# Reading antibody swaps against an NAD(P)-binding domain-containing protein

The target is the NAD(P)-binding domain-containing protein of Companilactobacillus futsaii: MQELHLKRLIFMVAMGIYNEIPASVCVQDNVDNNPAQIHNLRAAKVIEASSLDYTFLRPGFLIPGPDSVVITHRGENVSGNTTTISSVGAVAVQLVTGNLQASRDSFGLNQPTTKKI

The starting antibody Fv, numbered sequentially along each chain: VH: EVQLQESGPSLVKPSQTLSLTCSVTGDSVLNYARSWIRKFPGNKLEYMGYIDYKDNTEYHPSLKSRISITRDTSKNQYYLQLNSVTTEDTATYYCARFISSYWGQGTSVTVSS VL: DIVLTQSPATLSVTPGDSVSLSCRASQSVDDVVHWYQQKSHESPRLLIKYSDERVSGIPSRFSGSGSGTDFTLSINSVETEDFGMYFCQQWGGDYATFGGGTKLEIK

Computed backbone of the complex, before any changes:
């Protein structure tokens, strides 16, 4: 018997579960480099195997600050080490309200970089 | 080339502390969680524990009361300390990086009077 | 304590044979099982991670499968360099454990 509880799931994991953190950021938190990430990857795999219409949020280290964010997708390297708490909330609202479409997708969320070479 | 190499005594008396060093070359000790693994006579492997770049450690529950894993980033080394050893601690000790993708050569340690 | 039981303990084969090595967990570990090879006088080498992901540089004749409690390492057309010990390891529990190993030897 199939029960329909939730059509839409927004779920927070962590950056690094796909080994997507480049050496210029924080390679130490890639799941192949740190066993602490194993359970985040397991949770993502359980949800990916379901029929739920999920979106993962993969922030870096959470800090206070403006709701400015760079979004990266699965298959792309994350762009930074930190994520503002307000930007996570803002993205979540956009996903729930339908202003941002992300069916069965995974978002890296990081502050826009202001650094140049 | 990435290399890990164990060093320390090959003979330790019961009740003493076993201290081993893993020297890392070709990679920063911070880039991976750093592990100690031992192989007993009879080919049984035991994962002893690890340390990560934030100094978080996780240890095998049977060793928790007497094991310590530490690191010295300036020397690119990490260390095993195992207190109150018995003859049951006789093993080959390996240092390895997580996921155990690189291992040292191993160092044989005998605990005997 | 999650116990990993590897079978057979010893597997005697001729180069060119295809073989399967078994690892069974005492409780579910999802797909968090890794496979290692250890040849005589060498340190262990990681072959397969997360049940079926071949590590870079490992020959394609090695493959892994399984989820939950039953896991298999397969070697298609064994080569002379493949003889040695094979260990499985799990990280699905609170701490990692290893299986007892399978010795792959020449017939």

Every structure and binding effect described here is predicted by computer, not measured.

## Heavy-chain Y53H

In the starting design, our first reference, heavy-chain Y53 rests against target C26, Q28 and D29 and hydrogen-bonds to D29. What's the verdict on histidine?

Result: Unfavourable, with much weaker predicted binding and no reliable pose. The smaller ring may fall short of D29.

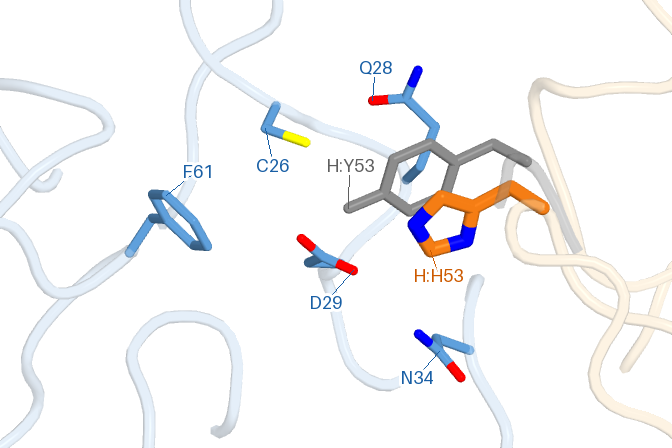
Heavy-chain Y53H (old side chain gray, new orange) near target C26, Q28 and D29 (blue). The close-ups each come from a single predicted structure, whose polar contacts are dashed; some don't hold up in repeat predictions, and the text doesn't count them.

## Heavy-chain L30H + light-chain V32A

Heavy-chain L30 grazes target Q28, while light-chain V32 contacts target I38 and R42. Do these swaps make a better or worse binder?

Result: Neither; predicted binding stays comparable, and the reference stands. Heavy-chain H30 and N31 gain hydrogen bonds to Q28, perhaps offsetting the packing that alanine gives up.

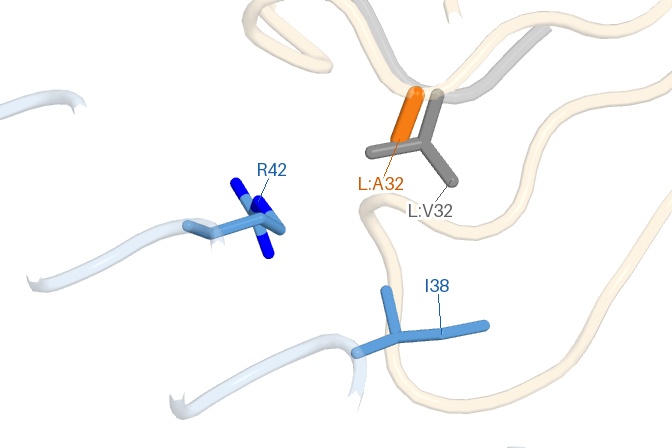
Light-chain V32A beside target I38 and R42.

## Light-chain D31E + E53T

Light-chain D31 forms a salt bridge with target K45, which light-chain E53 only brushes. Is this a gain-of-binding variant?

Result: No, it is predicted to lose binding. The salt bridge disappears, as does heavy-chain N31's contact with target V27. Keeping the charge may be insufficient when side-chain length changes, though neither swap is isolated.

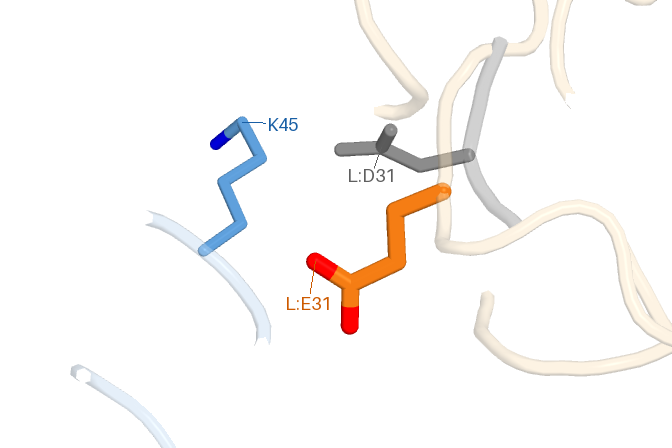
Light-chain D31E beside target K45.

## Heavy-chain F98L

Heavy-chain F98, in CDR-H3, lies against target D32, N33, N34, P35 and I38. Is leucine expected to increase affinity?

Result: No; a large decrease is expected, and the pose becomes uncertain. Leucine is hydrophobic too, but probably cannot cover this surface as a flat ring does.

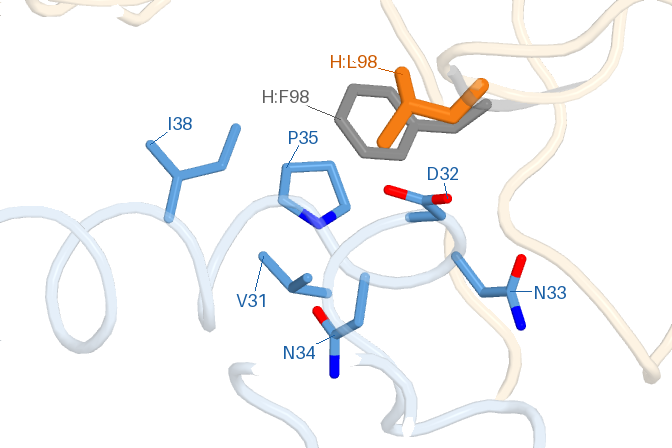
Heavy-chain F98L among target D32, N33, N34, P35 and I38.

## Heavy-chain Y53F

This swap keeps the CDR-H2 ring but removes the hydroxyl that bonds to target D29. Is the variant better, worse or the same as the reference?

Result: Far worse in predicted binding, with no dependable pose. Together with the histidine variant, this suggests that a well-placed hydroxyl matters.

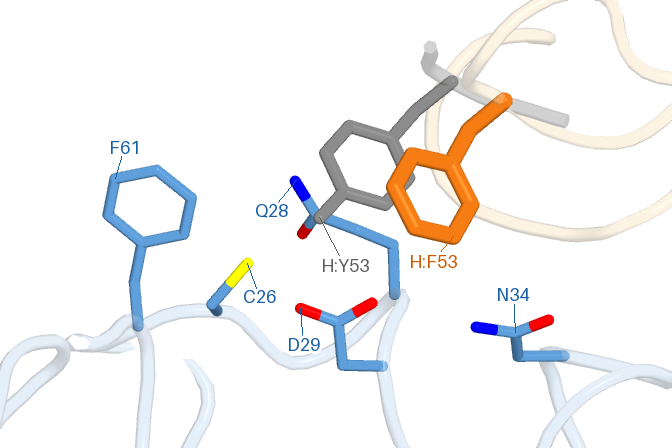
Heavy-chain Y53F near target C26, Q28 and D29.

## Heavy-chain Y32F

Heavy-chain Y32, in CDR-H1, leans on target N33. What's the verdict on removing this hydroxyl?

Result: Neutral. Predicted binding is essentially unchanged, and tyrosine stays. Phenylalanine still meets N33, so this hydroxyl seems dispensable.

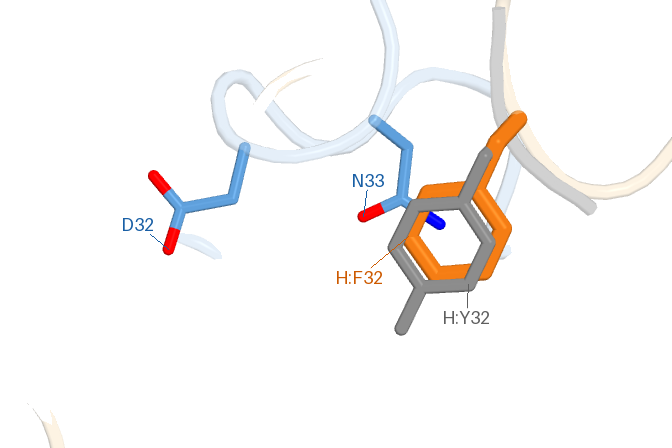
Heavy-chain Y32F beside target D32 and N33.

## Heavy-chain N31Y

Heavy-chain N31 touches target V27, and its backbone hydrogen-bonds to target N33. Does tyrosine make a better or worse binder?

Result: A much worse binder, by prediction. No trustworthy pose emerges; the bulky ring may not fit.

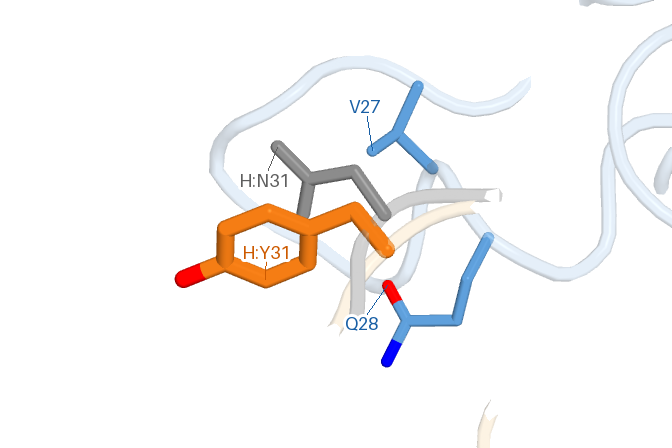
Heavy-chain N31Y near target V27 and Q28.

## Heavy-chain Y32W + A33L

Heavy-chain Y32 contacts target N33, while heavy-chain A33 pairs backbone to backbone with N33 and touches target P35. Should enlarging both count as a gain of binding?

Result: No, modelled binding drops sharply, leaving the pose unresolved. Extra bulk from either swap could push the backbones apart.

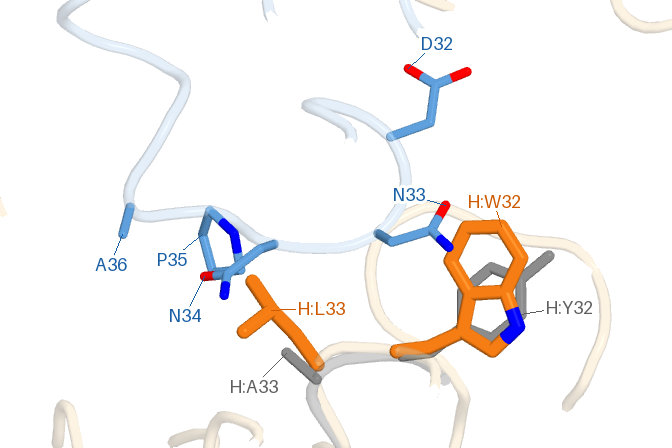
Heavy-chain Y32W + A33L laid onto the earlier pose, near target N33 and P35.

## Heavy-chain N31S + D52S

Heavy-chain N31 meets target V27 and N33, and heavy-chain D52 hydrogen-bonds to target N34. Are serines expected to increase affinity?

Result: No; a steep decrease is expected, without a credible pose. Losing the bond to N34 is a plausible cause, but D52S is not tested alone.

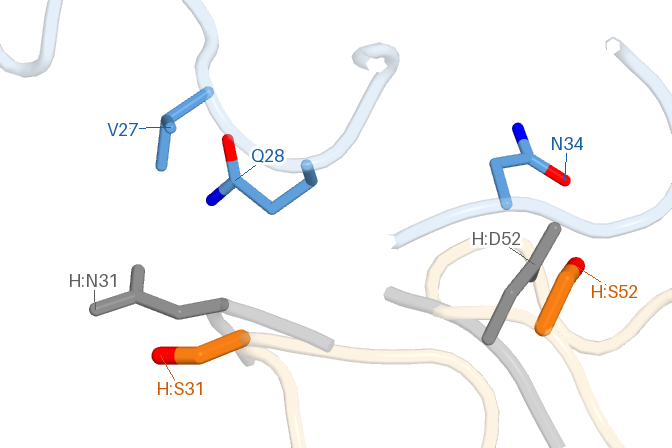
Heavy-chain N31S + D52S near target V27, Q28 and N34.

## Heavy-chain N31T

Threonine replaces the asparagine that contacts target V27 and N33. Is this variant better, worse or the same?

Result: About the same in predicted binding, so the reference holds. The V27 contact goes, but the bond to N33 survives, presumably because it uses the antibody's backbone.

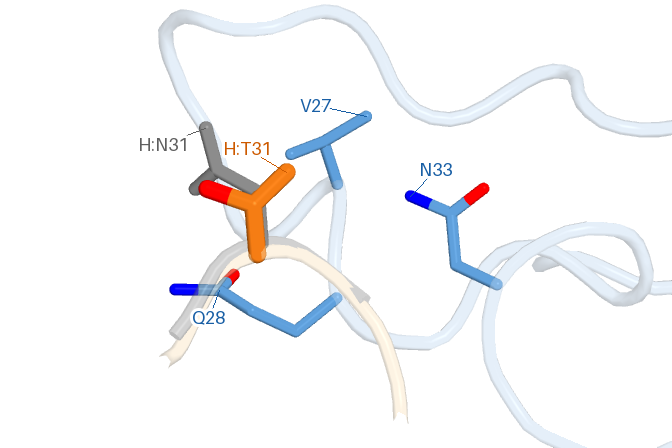
Heavy-chain N31T near target V27, Q28 and N33.

## Heavy-chain Y32R + light-chain D30F

Heavy-chain Y32 rests on target N33, and light-chain D30, in CDR-L1, forms a salt bridge with target R42. What's the verdict on this pair?

Result: Favourable: predicted binding improves, and this becomes the reference. Arginine adds a hydrogen bond to N33, while phenylalanine trades the salt bridge for packing against target K45 and V46. Heavy-chain E58 now bonds to target H39, and light-chain Y50 to target D32. These gains apparently outweigh heavy-chain N31 releasing target V27 and N33, and heavy-chain F98 releasing N33. Neither swap can take sole credit.

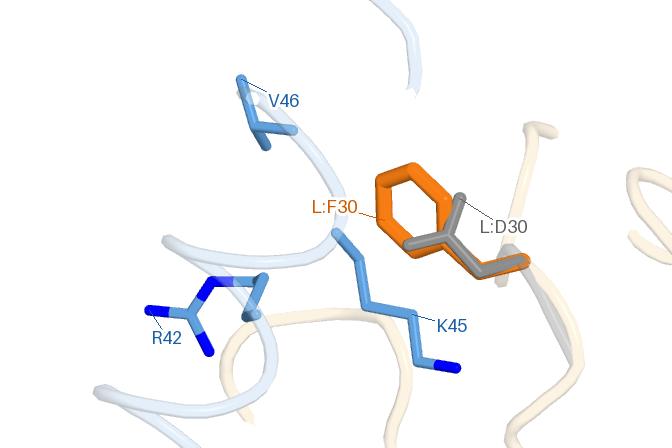
Light-chain D30F near target R42, K45 and V46, with the old binder laid onto the new pose.

## Light-chain D31S + G92R

Light-chain D31 pairs with the charge of target K45, and light-chain G92 skims target R42. Do these swaps make a better or worse binder?

Result: A worse binder, as modelled. Both new residues touch those partners, but the salt bridge goes, along with the bonds from heavy-chain E58 to target H39 and light-chain G93 to R42. A more positive surface probably suits this basic patch poorly.

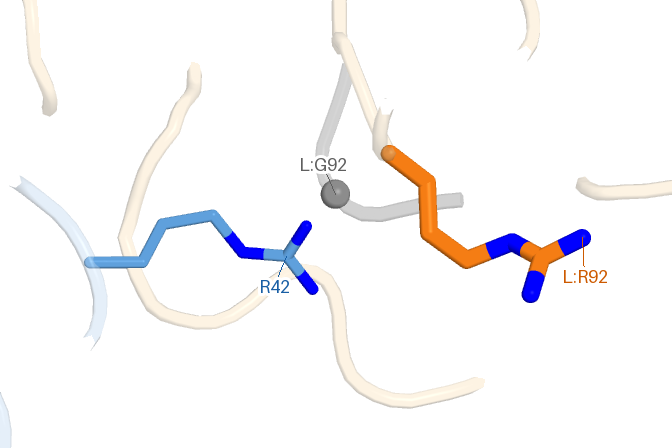
Light-chain G92R beside target R42, with the old binder laid onto the new pose.

## Heavy-chain A33F + Y50V

Heavy-chain A33 and Y50 both press against target P35. Does enlarging one and shrinking the other gain binding?

Result: No, it loses heavily in computed binding and finds no convincing pose. Crowding at heavy-chain position 33 would also fit the earlier leucine variant, though losing the tyrosine may contribute.

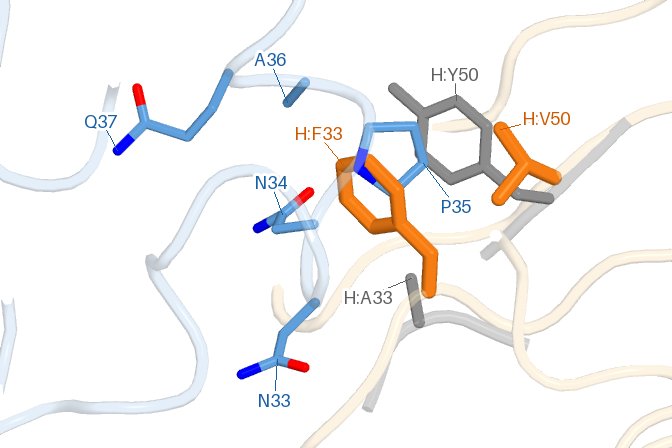
Heavy-chain A33F + Y50V laid onto the earlier pose, near target N33, P35 and A36.

## Heavy-chain Y50F + light-chain F30V

Heavy-chain Y50 contacts target P35, and light-chain F30 covers target K45 and V46. Is an increase in affinity expected?

Result: No; a decrease is expected. The new phenylalanine reaches target A36 as well, and other contacts form, but valine misses V46 and light-chain Y50 loses its bond to target D32. Those losses may dominate.

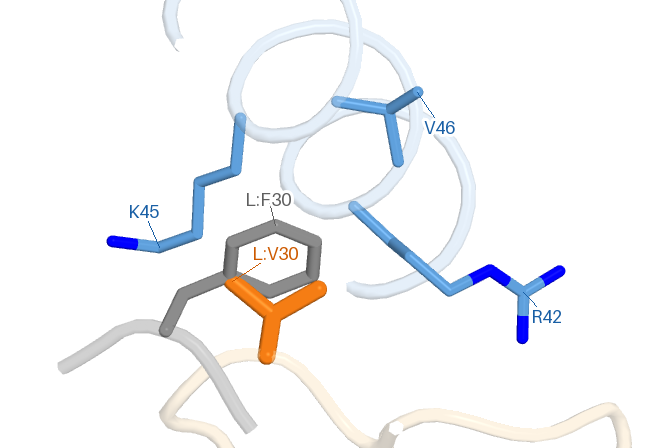
Light-chain F30V near target R42, K45 and V46.

## Heavy-chain F98L + light-chain Y50F

Heavy-chain F98 now spans target D32, N34, P35 and I38, while light-chain Y50 hydrogen-bonds to D32. Is this variant better, worse or the same?

Result: Far worse for predicted binding. Leucine retains only P35, and phenylalanine exchanges the hydrogen bond for contact with target V31 and L41. Despite new light-chain contacts elsewhere, F98L could explain the drop, given its effect alone.

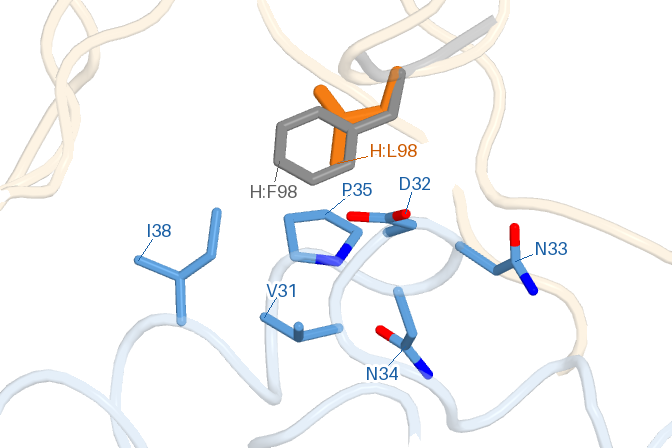
Heavy-chain F98L near target D32, N34, P35 and I38.

## Heavy-chain F98L + light-chain G92P

The same heavy-chain swap beside target P35 now accompanies proline in CDR-L3, where glycine brushes target R42. What's the verdict?

Result: Unfavourable, with much weaker predicted binding and no settled pose. The missing ring is again a likely cause; proline's own effect cannot be separated.

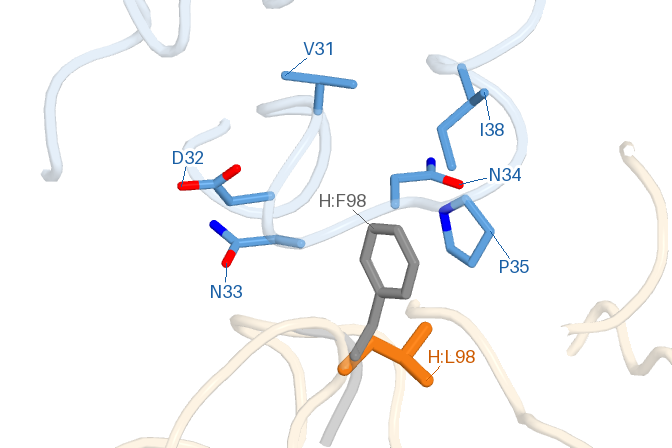
Heavy-chain F98L beside target D32 through P35 and I38.

## Heavy-chain N31S + light-chain Y50H

Heavy-chain N31 now just grazes target Q28, and light-chain Y50, in CDR-L2, bonds to target D32. Do these swaps make a better or worse binder?

Result: A better binder by prediction, and the new reference. Both residues keep those contacts. Heavy-chain Y50 gains a bond to the backbone of target A36, while heavy-chain F98 and I99 settle against target N33 and D32 respectively, suggesting a snugger overall fit.

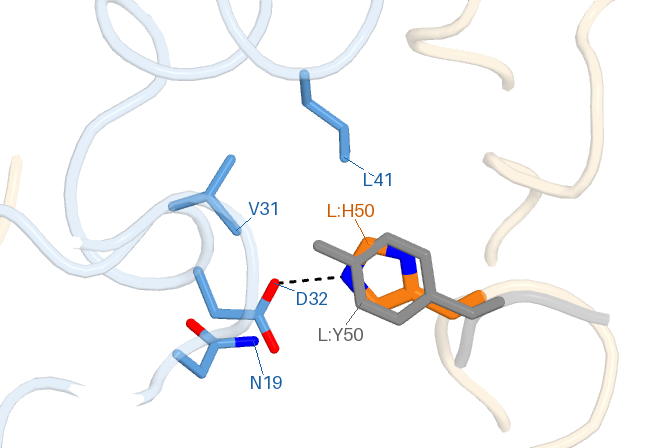
Light-chain Y50H near target V31, D32 and L41.

## Heavy-chain I99L

Heavy-chain I99, in CDR-H3, sits against target D32. Is leucine, its differently branched isomer, expected to increase affinity?

Result: Yes, an increase is expected, and the swap is kept. Leucine still touches D32, while heavy-chain F98 loses contact with target I38. The contacts do not explain the gain.

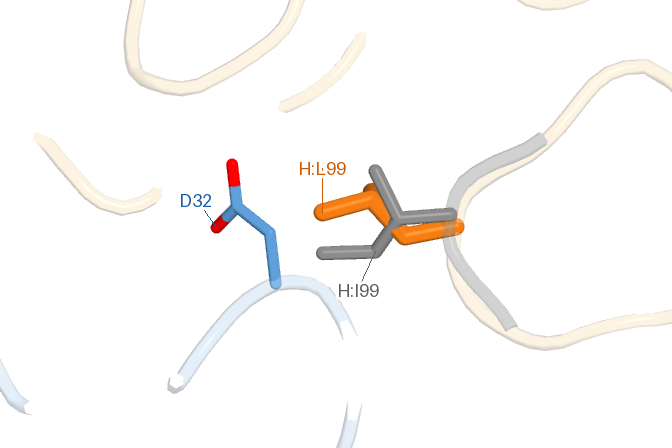
Heavy-chain I99L beside target D32.

## What this target wants

The best design carries heavy-chain N31S + Y32R + I99L and light-chain D30F + Y50H. Its interface is modelled with confidence, and its predicted binding is far better than at the start.

Its sequence: VH: EVQLQESGPSLVKPSQTLSLTCSVTGDSVLSRARSWIRKFPGNKLEYMGYIDYKDNTEYHPSLKSRISITRDTSKNQYYLQLNSVTTEDTATYYCARFLSSYWGQGTSVTVSS VL: DIVLTQSPATLSVTPGDSVSLSCRASQSVFDVVHWYQQKSHESPRLLIKHSDERVSGIPSRFSGSGSGTDFTLSINSVETEDFGMYFCQQWGGDYATFGGGTKLEIK

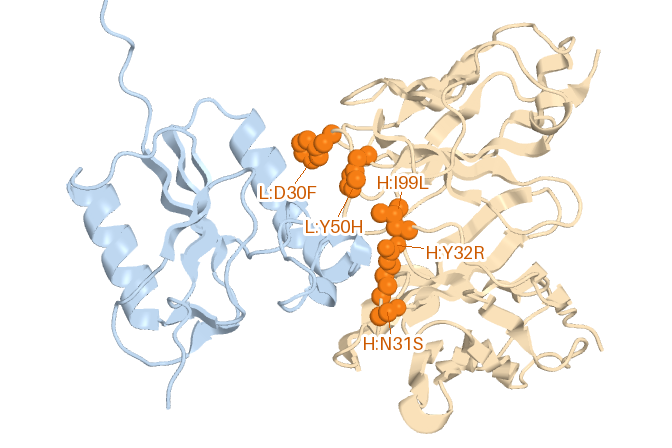
The final complex, with the target pale blue, the binder pale orange and the changed side chains as orange spheres.

Around target D32 to P35, the predictions favour an aromatic ring at heavy-chain 98, leucine at 99 and a small alanine at 33, where the backbones pair. Heavy-chain Y53 appears to need its hydroxyl for target D29. Hydrogen bonds from heavy-chain R32, D52, Y50 and E58 reach target N33, N34, A36 and H39 respectively.

On the light chain, they favour K49 and H50 facing target D32, and a large hydrophobic side chain at 30 over target K45 and V46. Light-chain D31 and D94 supply negative charges for target K45 and R42.

The predictions argue against shrinking heavy-chain F98, replacing heavy-chain Y53 or putting a bulky ring at heavy-chain 31. On the less direct evidence of paired swaps, they also discourage enlarging heavy-chain A33, removing heavy-chain D52, altering light-chain D31 or placing positive charge beside target R42.